Designing a nanobody against elongation factor P

The target is elongation factor P from Alphaproteobacteria, or possibly one domain of it: MTHKTALLAACGLALFGAQAAHADDARDRIGTLPQGRYECGLPGDATGRAWVVDPAYNFTISSASRYISAEGKGTYLMTGRDVIFTRGPMKNMRMRRHASGLLQQVNAEGELGRLRCHRVGD

The starting nanobody, numbered sequentially along its chain, is: QVQLQESGGGLVQAGGSLRLSCVASGRTLRLDENVWFRQAPGKERKFVAAIVDDDTYYAESVKGRFTISRDNAKNTVHLQMNSLKPEDTAVYYCHSYSLESDSEYWGKGTQVTVSS

Predicted structure:
């Protein structure tokens, strides 16, 4: 429920007396991924394929804290620019969110990996 | 309905410590993800720390200084804040998510002010 307009802080709005855009879950300024479907893929091989979709990694962000995948549902955190899947089939996956909105896998050493995901719709 | 209430905020000198608490009250409901956020004046609300089951997560700016913990018997989450800096000045909010209810819950916030 974090949004471009939800840059507003719920409690910050309460401090303004006249502002009331707080605590309304999705309007909050918490760091969350935009809701919707995400498709993931890998770079192609040396034989010329540019990008290979891997539907097994696809997921849907369904709320400020939840995701759904083909294998089940779970939760995530957005800890700044990193997304960490904390429960469910994707548990322990970590992704870096770039300014474009592109997500890129981060390996255990903190290095960017090959898997890339992007939001494709609702 | 679950209600979250923060306490333990206040004014402290730089280098000092505070311990925040977030108490969940109302009907008994398992809270599966527990998060502290903070919001400094004029800035976006930012992640501070989370505890999910036994796993803990920290923002880089607080790693090594802050510790999150949970007491399930008391439905209480704590944030121990050590080596406080003026940059830690903010309203601190607790947030919880329950898989059982598929709902998120927020506290009203507690002010932390760190003077130099």
């Amino acid at each position: 429920m974090t949004h471009k307009t939800a840059l507003l802080a719920a409690c910050g709005l309460a401090l303004f007396g006249a502002q009331a855009a707080h605590a309304d879950d999705a309007r909050d300024r918490i760091g969350t991924l935009p809701q919707g479907r995400y498709e993931c893929g890998l770079p192609g091989d040396a034989t010329g394929r540019a990008w290979v979709v891997d539907p097994a990694y696809n997921f849907t962000i369904s709320s400020a804290s939840r995701y759904i995948s083909a294998e089940g549902k779970g939760t995530y955190l957005m800890t700044g620019r990193d997304v960490i899947f904390t429960r469910g089939p994707m548990k322990n996956m970590r992704m870096r969110r770039h300014a474009s909105g592109l997500l890129q896998q981060v390996n255990a050493e903190g290095e960017l990996g090959r898997l890339r995901c992007h939001r494709v719709g609702d | 309905q679950v209600q979250l209430q923060e306490s333990g905020g206040g004014l402290v000198q730089a280098g000092g410590s505070l311990r925040l608490s977030c108490v969940a009250s109302g009907r008994t409901l398992r809270l599966d993800e527990n998060v502290w956020f903070r919001q400094a004046p004029g800035k976006e609300r930012k992640f501070v720390a989370a505890i999910v089951d036994d796993d803990t997560y920290y923002a880089e700016s607080v790693k090594g200084r802050f510790t999150i913990s949970r007491d399930n018997a008391k439905n209480t989450v704590h944030l121990q804040m050590n080596s406080l800096k003026p940059e830690d000045t903010a309203v601190y909010y607790c947030h919880s998510y329950s898989l059982e209810s598929d709902s998120e819950y927020w506290g009203k916030g507690t002010q932390v002010t760190v003077s130099s």

All structures and binding outcomes here are predictions drawn from a modeled interface, not measurements.

Q: What does Tyr57Phe do in the nanobody's CDR2 loop?

A: Predicted binding is greatly reduced. Tyr57 rests against the target's Leu77, Ile84 and Thr86, whereas the phenylalanine variant cannot be placed reliably on the target. Only a hydroxyl is removed, which suggests that the ring's polar group matters, although these packing contacts do not show why. The starting design remains the template, the best design so far and the basis for the next step.

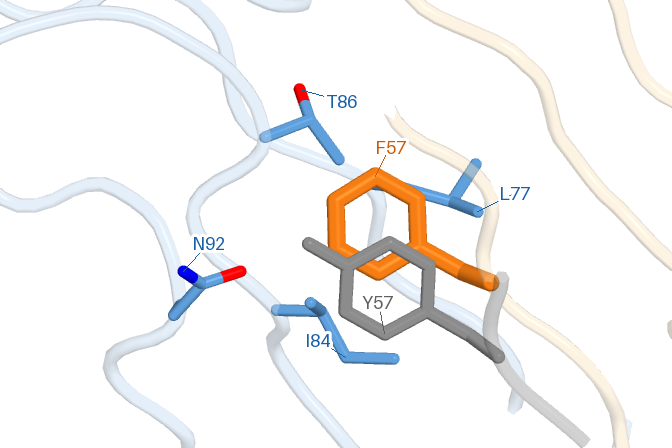
Tyr57Phe, with the old side chain in gray, the new one in orange, and target residues Leu77, Ile84, Thr86 and Asn92 in blue. Throughout, dashed lines are the polar contacts of just the one model drawn; some don't hold up in repeat predictions, and the text doesn't count them.

Q: How does Tyr97Lys, which puts a positive charge in CDR3, fare?

A: Predicted binding is essentially unchanged. The tyrosine lies against the target's Arg66 and Thr75, while the lysine hydrogen-bonds to Ser65 in a shifted pose. Binder Leu99 picks up the Thr75 contact, but binder Glu33 and Ala50 leave target Leu77, and binder Glu104 loses a hydrogen bond to Ser65. These exchanges appear to cancel, and the template keeps Tyr97.

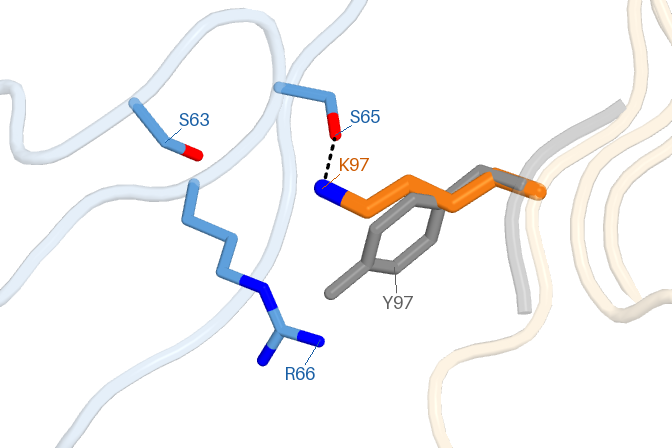
Tyr97Lys near target Ser63, Ser65 and Arg66, with the old binder overlaid on the new pose.

Q: What happens with a smaller, polar ring in CDR2, Tyr57His?

A: The variant is predicted to bind about as well as the template. Histidine still meets the target's Leu77 and Ile84, though not Thr86, and binder Glu33 loses touch with Leu77 as the nanobody moves. Set beside phenylalanine, this suggests that the position suits a ring bearing a polar group. Tyr57 stays.

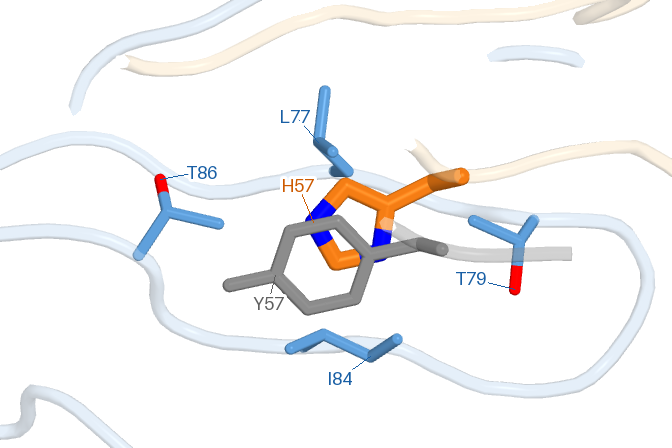
Tyr57His beside target Leu77, Thr79, Ile84 and Thr86.

Q: What is the effect of His95Ser, at the start of CDR3?

A: It brings a predicted loss. His95 only grazes the target's Ser65, and the serine variant has no dependable modeled pose. So slight a contact does not explain the result; the histidine may instead help support the loop's shape. The change is dropped.

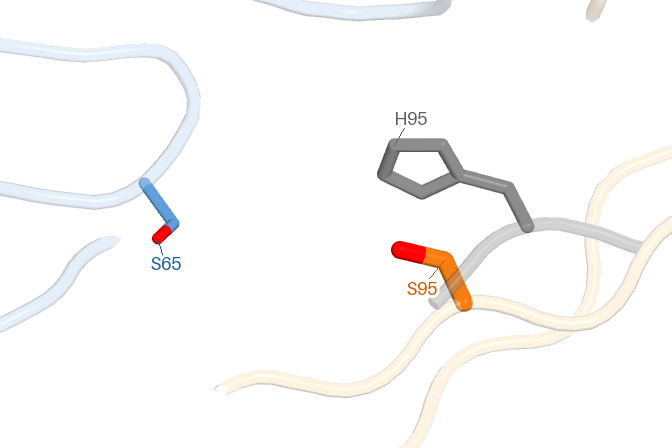
His95Ser next to target Ser65.

Q: How does the design respond to Asp53Ala in CDR2?

A: It is predicted to bind more weakly. Asp53 forms a salt bridge with the target's Arg87, and with alanine the nanobody's placement becomes uncertain. A methyl group offers arginine no opposite charge and little surface, which plausibly accounts for the loss. Asp53 is retained.

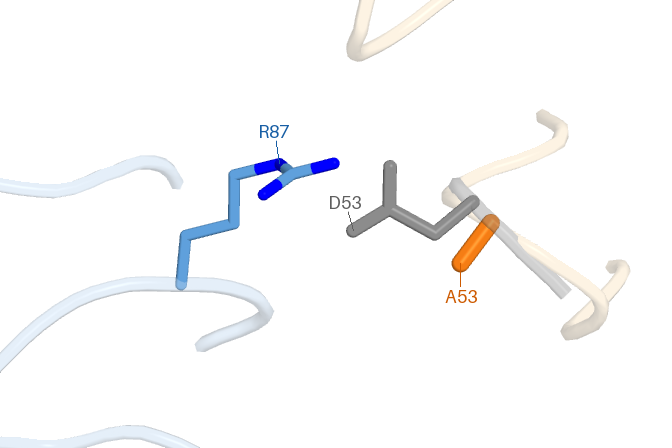
Asp53Ala next to target Arg87.

Q: What comes of shortening an acidic side chain in CDR3 with Glu104Asp?

A: Predicted binding is improved. Glutamate sits against the target's Ala64 and hydrogen-bonds to both the backbone and side chain of Ser65. In an adjusted pose, aspartate keeps the Ala64 contact and bonds to both Ser63 and Ser65. The shorter side chain may fit this target loop better, though the repositioning could matter as much as the bonds. Glu104Asp enters the template.

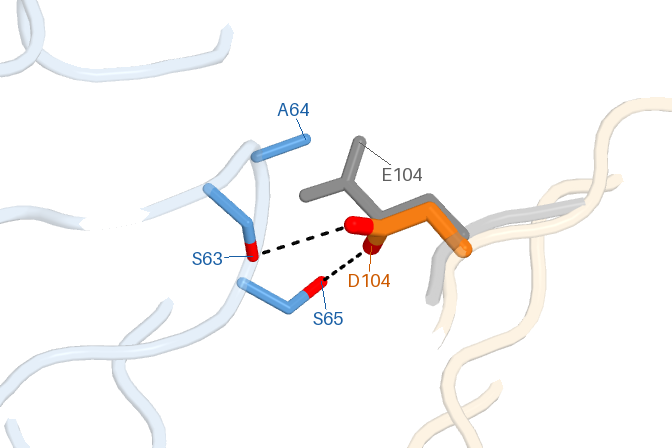
Glu104Asp with target Ser63, Ala64 and Ser65, the old binder superimposed on the new pose.

Q: What does Tyr57Phe do now that the template carries Asp104?

A: The predicted loss is again large. Tyrosine still covers the target's Leu77, Ile84 and Thr86, and phenylalanine again yields no trustworthy pose. The same result in two backgrounds strengthens the inference that hydrophobic bulk alone is not enough here. The template keeps its tyrosine.

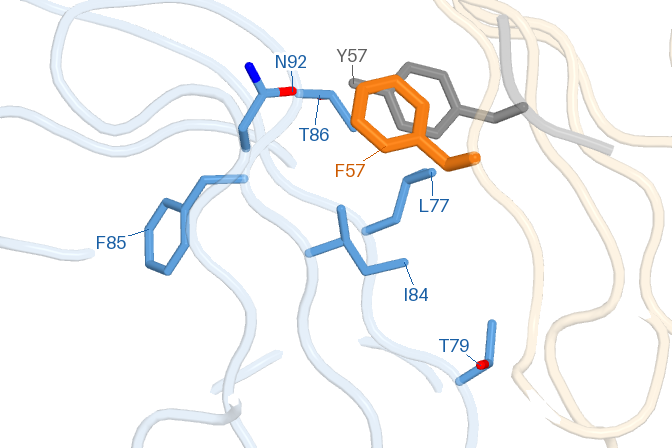
Tyr57Phe among target Leu77, Thr79, Ile84, Phe85, Thr86 and Asn92.

Q: How does a small, neutral, polar residue fare in CDR2, with Asp53Thr?

A: Predicted binding is reduced. The salt bridge to the target's Arg87 gives way to a glancing contact, and the pose moves. Like alanine, threonine seems to offer the arginine too little to make up for the missing charge. It is not carried forward.

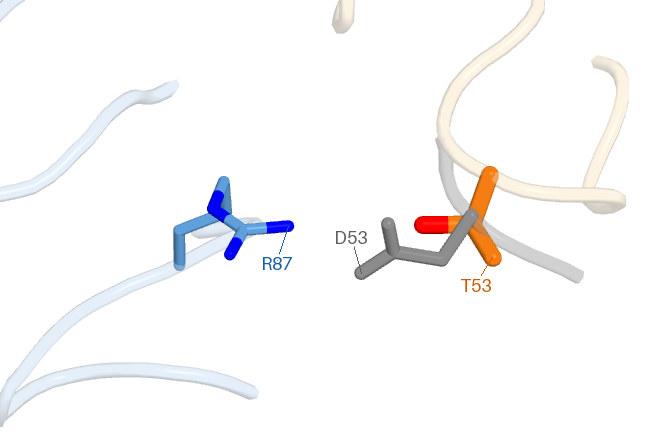
Asp53Thr beside target Arg87.

Q: What follows from swapping an acid for its amide in CDR1, Glu33Gln?

A: The nanobody is predicted to bind more tightly. In the template, Glu33 hydrogen-bonds to the target's Thr75. With the pose shifted, glutamine keeps that bond and adds others to Thr86 and the backbone of Tyr76. An amide can donate hydrogen bonds as well as accept them, which probably suits these target strands better than a carboxylate does. The template now carries Glu33Gln/Glu104Asp.

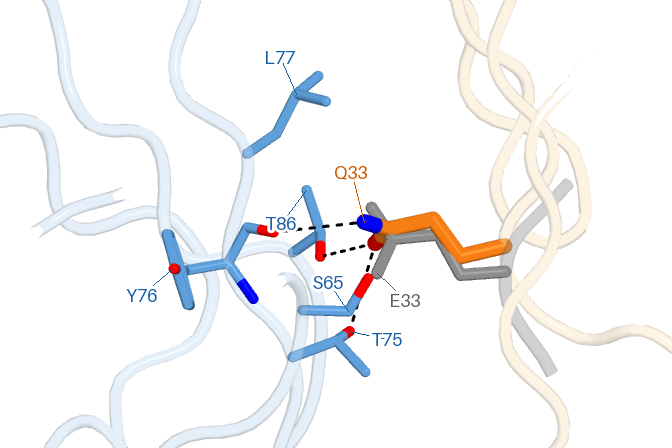
Glu33Gln among target Ser65, Thr75, Tyr76, Leu77 and Thr86.

Q: What is the outcome of Asp55Ser in CDR2?

A: There is no clear predicted gain or loss. Asp55 has no consistent partner in this template, and serine merely brushes the target's Lys91. Binder Val52 gains contact with target Arg87, to no evident benefit. Position 55 appears peripheral, and the aspartate stays.

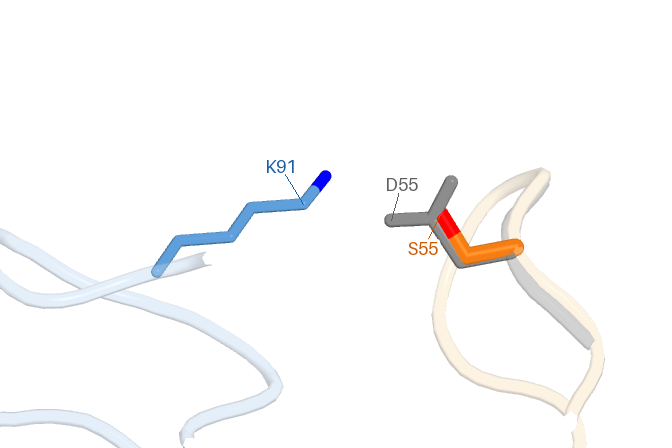
Asp55Ser near target Lys91, with the old binder overlaid on the new pose.

Q: What happens when Asp104Ala removes a carboxylate from CDR3?

A: Predicted binding holds level. Alanine gives up the hydrogen bonds to the target's Ser63 and Ser65 and the contact with Ala64. Binder Asp102 takes over bonding to Ser63, while losing a backbone hydrogen bond with target Arg66 and a salt bridge to Lys73. Binder Leu99 also reaches target Thr75. Neighbors seem able to compensate, so the bonds of Asp104 look dispensable in this template, which stays as it is.

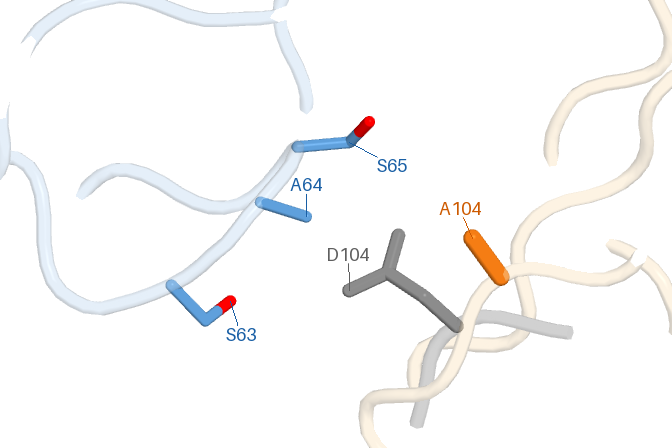
Asp104Ala beside target Ser63, Ala64 and Ser65.

Q: How does Tyr57Asp, an acid in place of a CDR2 ring, turn out?

A: The variant is predicted to bind far more weakly. Aspartate forms a salt bridge with the target's Arg94, but the packing against Leu77, Ile84 and Thr86 disappears. A short, charged side chain is a poor match for that largely hydrophobic patch, and the new ion pair apparently cannot replace the ring. The change is discarded.

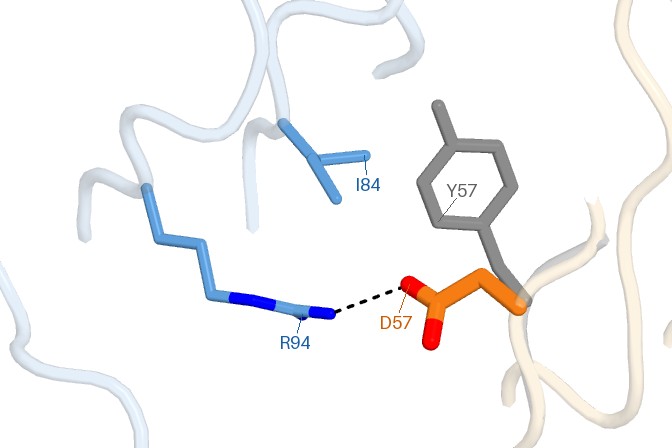
Tyr57Asp with target Ile84 and Arg94, the old binder superimposed on the new pose.

Q: What if a CDR3 side chain is removed altogether, as in Asp104Gly?

A: Predicted binding is about the same. Glycine makes no lasting contact with the target's Ser63, Ala64 or Ser65, and binder Asp102 again loses its backbone bond with target Arg66 and its salt bridge to Lys73. Meanwhile, binder Val52 and Leu99 settle against target Arg87 and Thr75, respectively. As with alanine, contacts elsewhere may offset the losses. Asp104 remains.

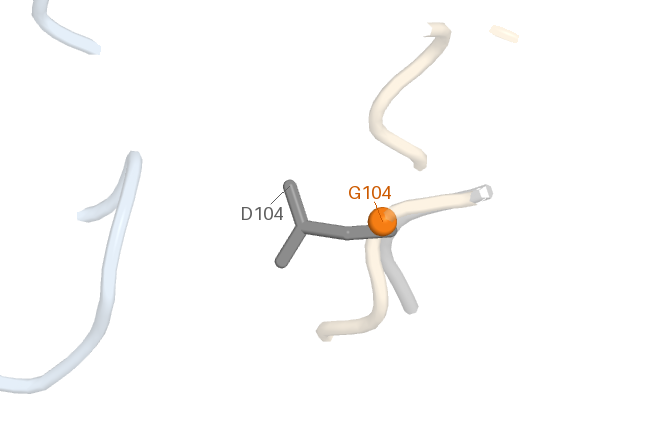
Asp104Gly, with the old binder overlaid on the new pose and no target residue near enough to draw.

Q: What does a large aromatic residue do in CDR2, with Asp53Trp?

A: It leaves predicted binding roughly unchanged. Tryptophan lies against the target's Arg87 in place of the salt bridge. Binder Gln33 gains contacts with target Ser65, Thr75 and Leu77, while binder Leu99 leaves Arg87, and binder Asp102 and Asp104 lose hydrogen bonds to target Arg66 and Ser65, respectively. Given the alanine and threonine results, position 53 seems to need substantial contact with the arginine, through either charge or a broad ring. The template keeps Asp53.

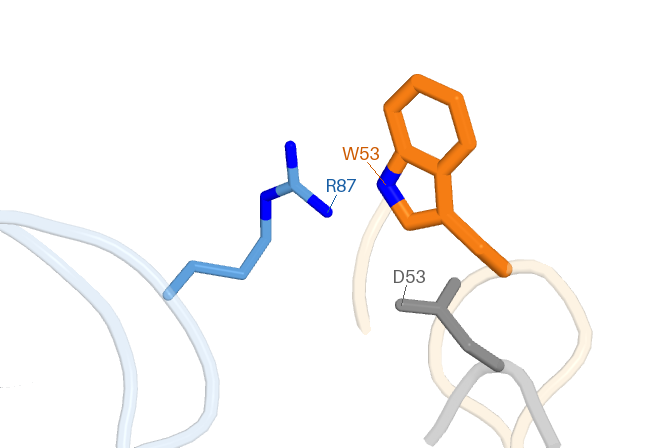
Asp53Trp beside target Arg87.

Q: How does Leu99Met in CDR3 compare with the template?

A: The two are predicted to bind similarly. Both side chains lean on the target's Arg87, and in the variant binder Val52 does too. Leucine and methionine are nonpolar and close in size, so they probably do the same job. Leu99 stays.

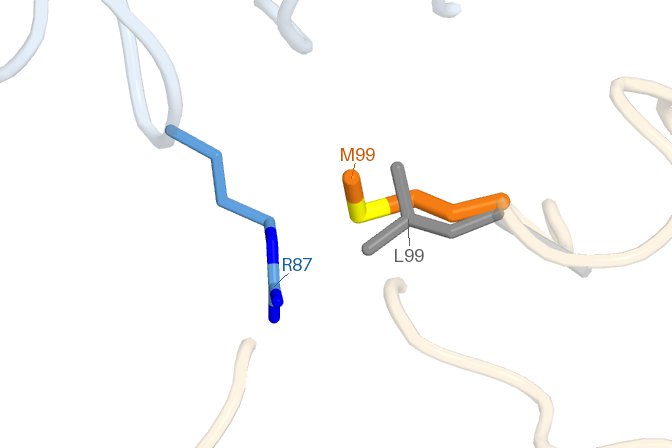
Leu99Met near target Arg87, the old binder superimposed on the new pose.

Q: What is the effect of Asp32Gln in CDR1?

A: Predicted binding is effectively unaltered. Asp32 engages the target's Arg87 through a backbone hydrogen bond, whereas glutamine simply rests against it. The aspartate has no salt bridge to lose, which may be why its charge is expendable. The change is not adopted.

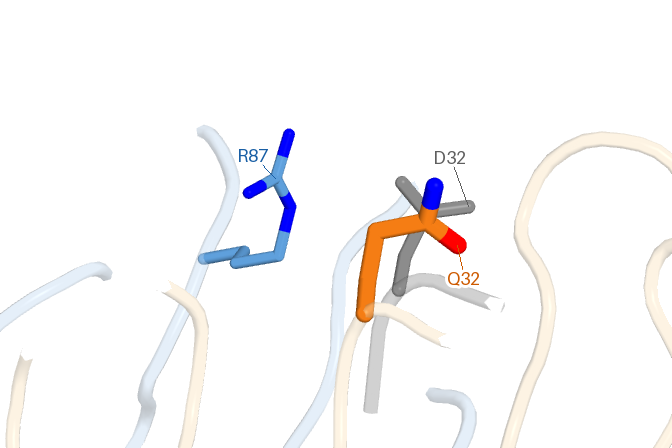
Asp32Gln next to target Arg87.

Q: What comes of adding bulk to CDR3 with Asp104Tyr?

A: Neither a predicted gain nor a loss emerges. Tyrosine lacks the aspartate's bond to target Ser63, but touches the target's Thr32 and Ala64 and hydrogen-bonds to Ser65 and the Ala64 backbone. In the altered pose, binder Leu99 engages target Arg66 and binder Asp102 bonds to Ser63, while binder Phe47, Ala50 and Tyr57 all lose contact with target Leu77. New contacts on one side seem to be paid for on the other, and Asp104 is kept.

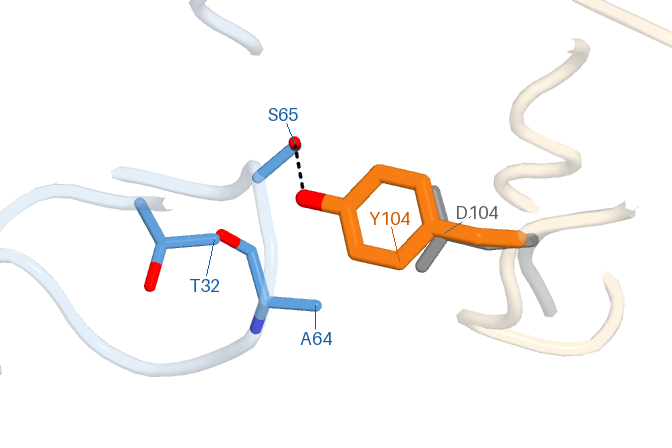
Asp104Tyr with target Thr32, Ala64 and Ser65, the old binder overlaid on the new pose.

Q: How does the design respond to a more polar residue in CDR1, Leu31Asn?

A: The result is a predicted gain. Leucine has no stable contact with the target, whereas Asn31 makes a backbone hydrogen bond with target Arg87. Binder Val52 also meets Arg87, and binder Leu99 moves from there to target Arg66 and Lys73, although binder Asp102 loses its backbone bond with Arg66 and its salt bridge to Lys73. Since the new bond involves backbone, asparagine may act by favoring a different loop shape. Leu31Asn joins the template.

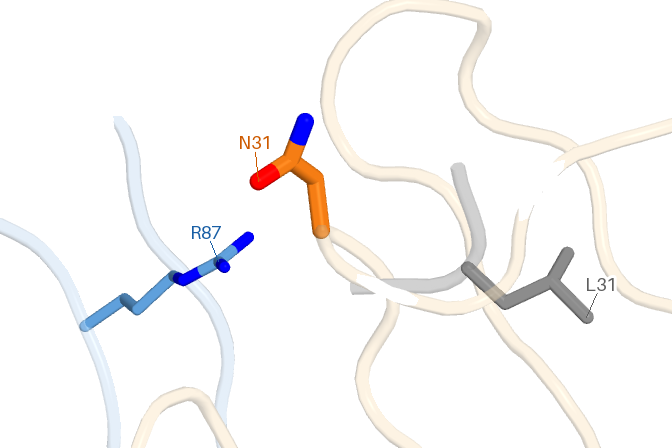
Leu31Asn near target Arg87, the old binder superimposed on the new pose.

Q: What does Gln33Pro do in CDR1?

A: Predicted binding is sharply reduced. Glutamine hydrogen-bonds to the target's Thr75, Thr86 and Tyr76 backbone and lies against Leu77. Proline only touches Thr75, and binder Leu99 loses target Arg66 as the pose changes. Proline's side chain cannot form hydrogen bonds and its ring constrains the backbone, and both may contribute. Gln33 is retained.

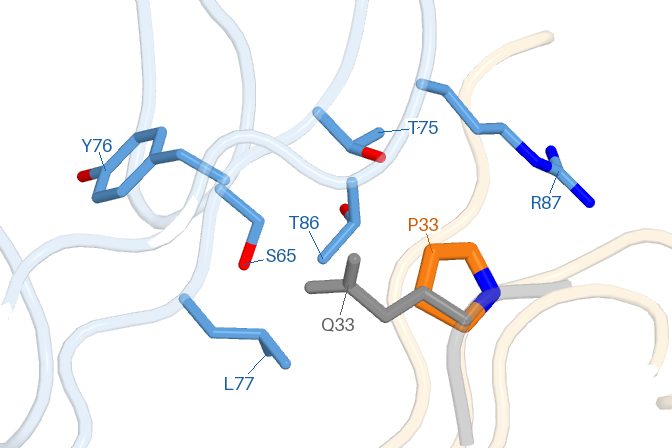
Gln33Pro among target Ser65, Thr75, Tyr76, Leu77, Thr86 and Arg87.

The best design overall carries Leu31Asn/Glu33Gln/Glu104Asp. It is predicted to bind far more tightly than the starting nanobody, and its interface is modeled with confidence. Its sequence is: QVQLQESGGGLVQAGGSLRLSCVASGRTLRNDQNVWFRQAPGKERKFVAAIVDDDTYYAESVKGRFTISRDNAKNTVHLQMNSLKPEDTAVYYCHSYSLESDSDYWGKGTQVTVSS

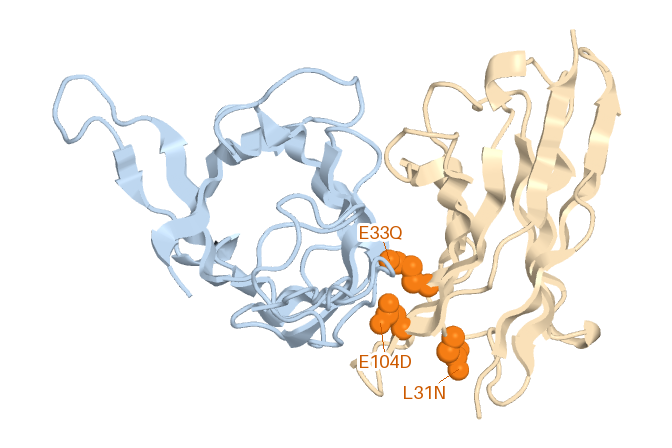
The final complex, with the target in pale blue, the binder in pale orange and the side chains of Leu31Asn/Glu33Gln/Glu104Asp as orange spheres.

Against this target, the predictions favor a binder that holds the strands bearing Thr75 to Leu77 and Ile84 to Arg87. Binder position 33 does best with glutamine, whose neutral amide can bond to both threonines and the target backbone. Position 57 favors a ring with a polar group, tyrosine or histidine, over target Leu77 and Ile84, with binder Phe47 and Ala50 also covering Leu77. Target Arg87 is best met by aspartate or tryptophan at binder position 53, and by asparagine rather than leucine at 31.

In CDR3, binder Tyr97, Leu99 and Asp102 gather around target Arg66, and the predictions allow more freedom, accepting lysine at 97 and methionine at 99. Aspartate is favored over glutamate at 104, yet alanine, glycine and tyrosine match it in a later template. The changes to avoid in the binder are proline at 33, phenylalanine or aspartate at 57, small neutral residues at 53, and serine in place of His95.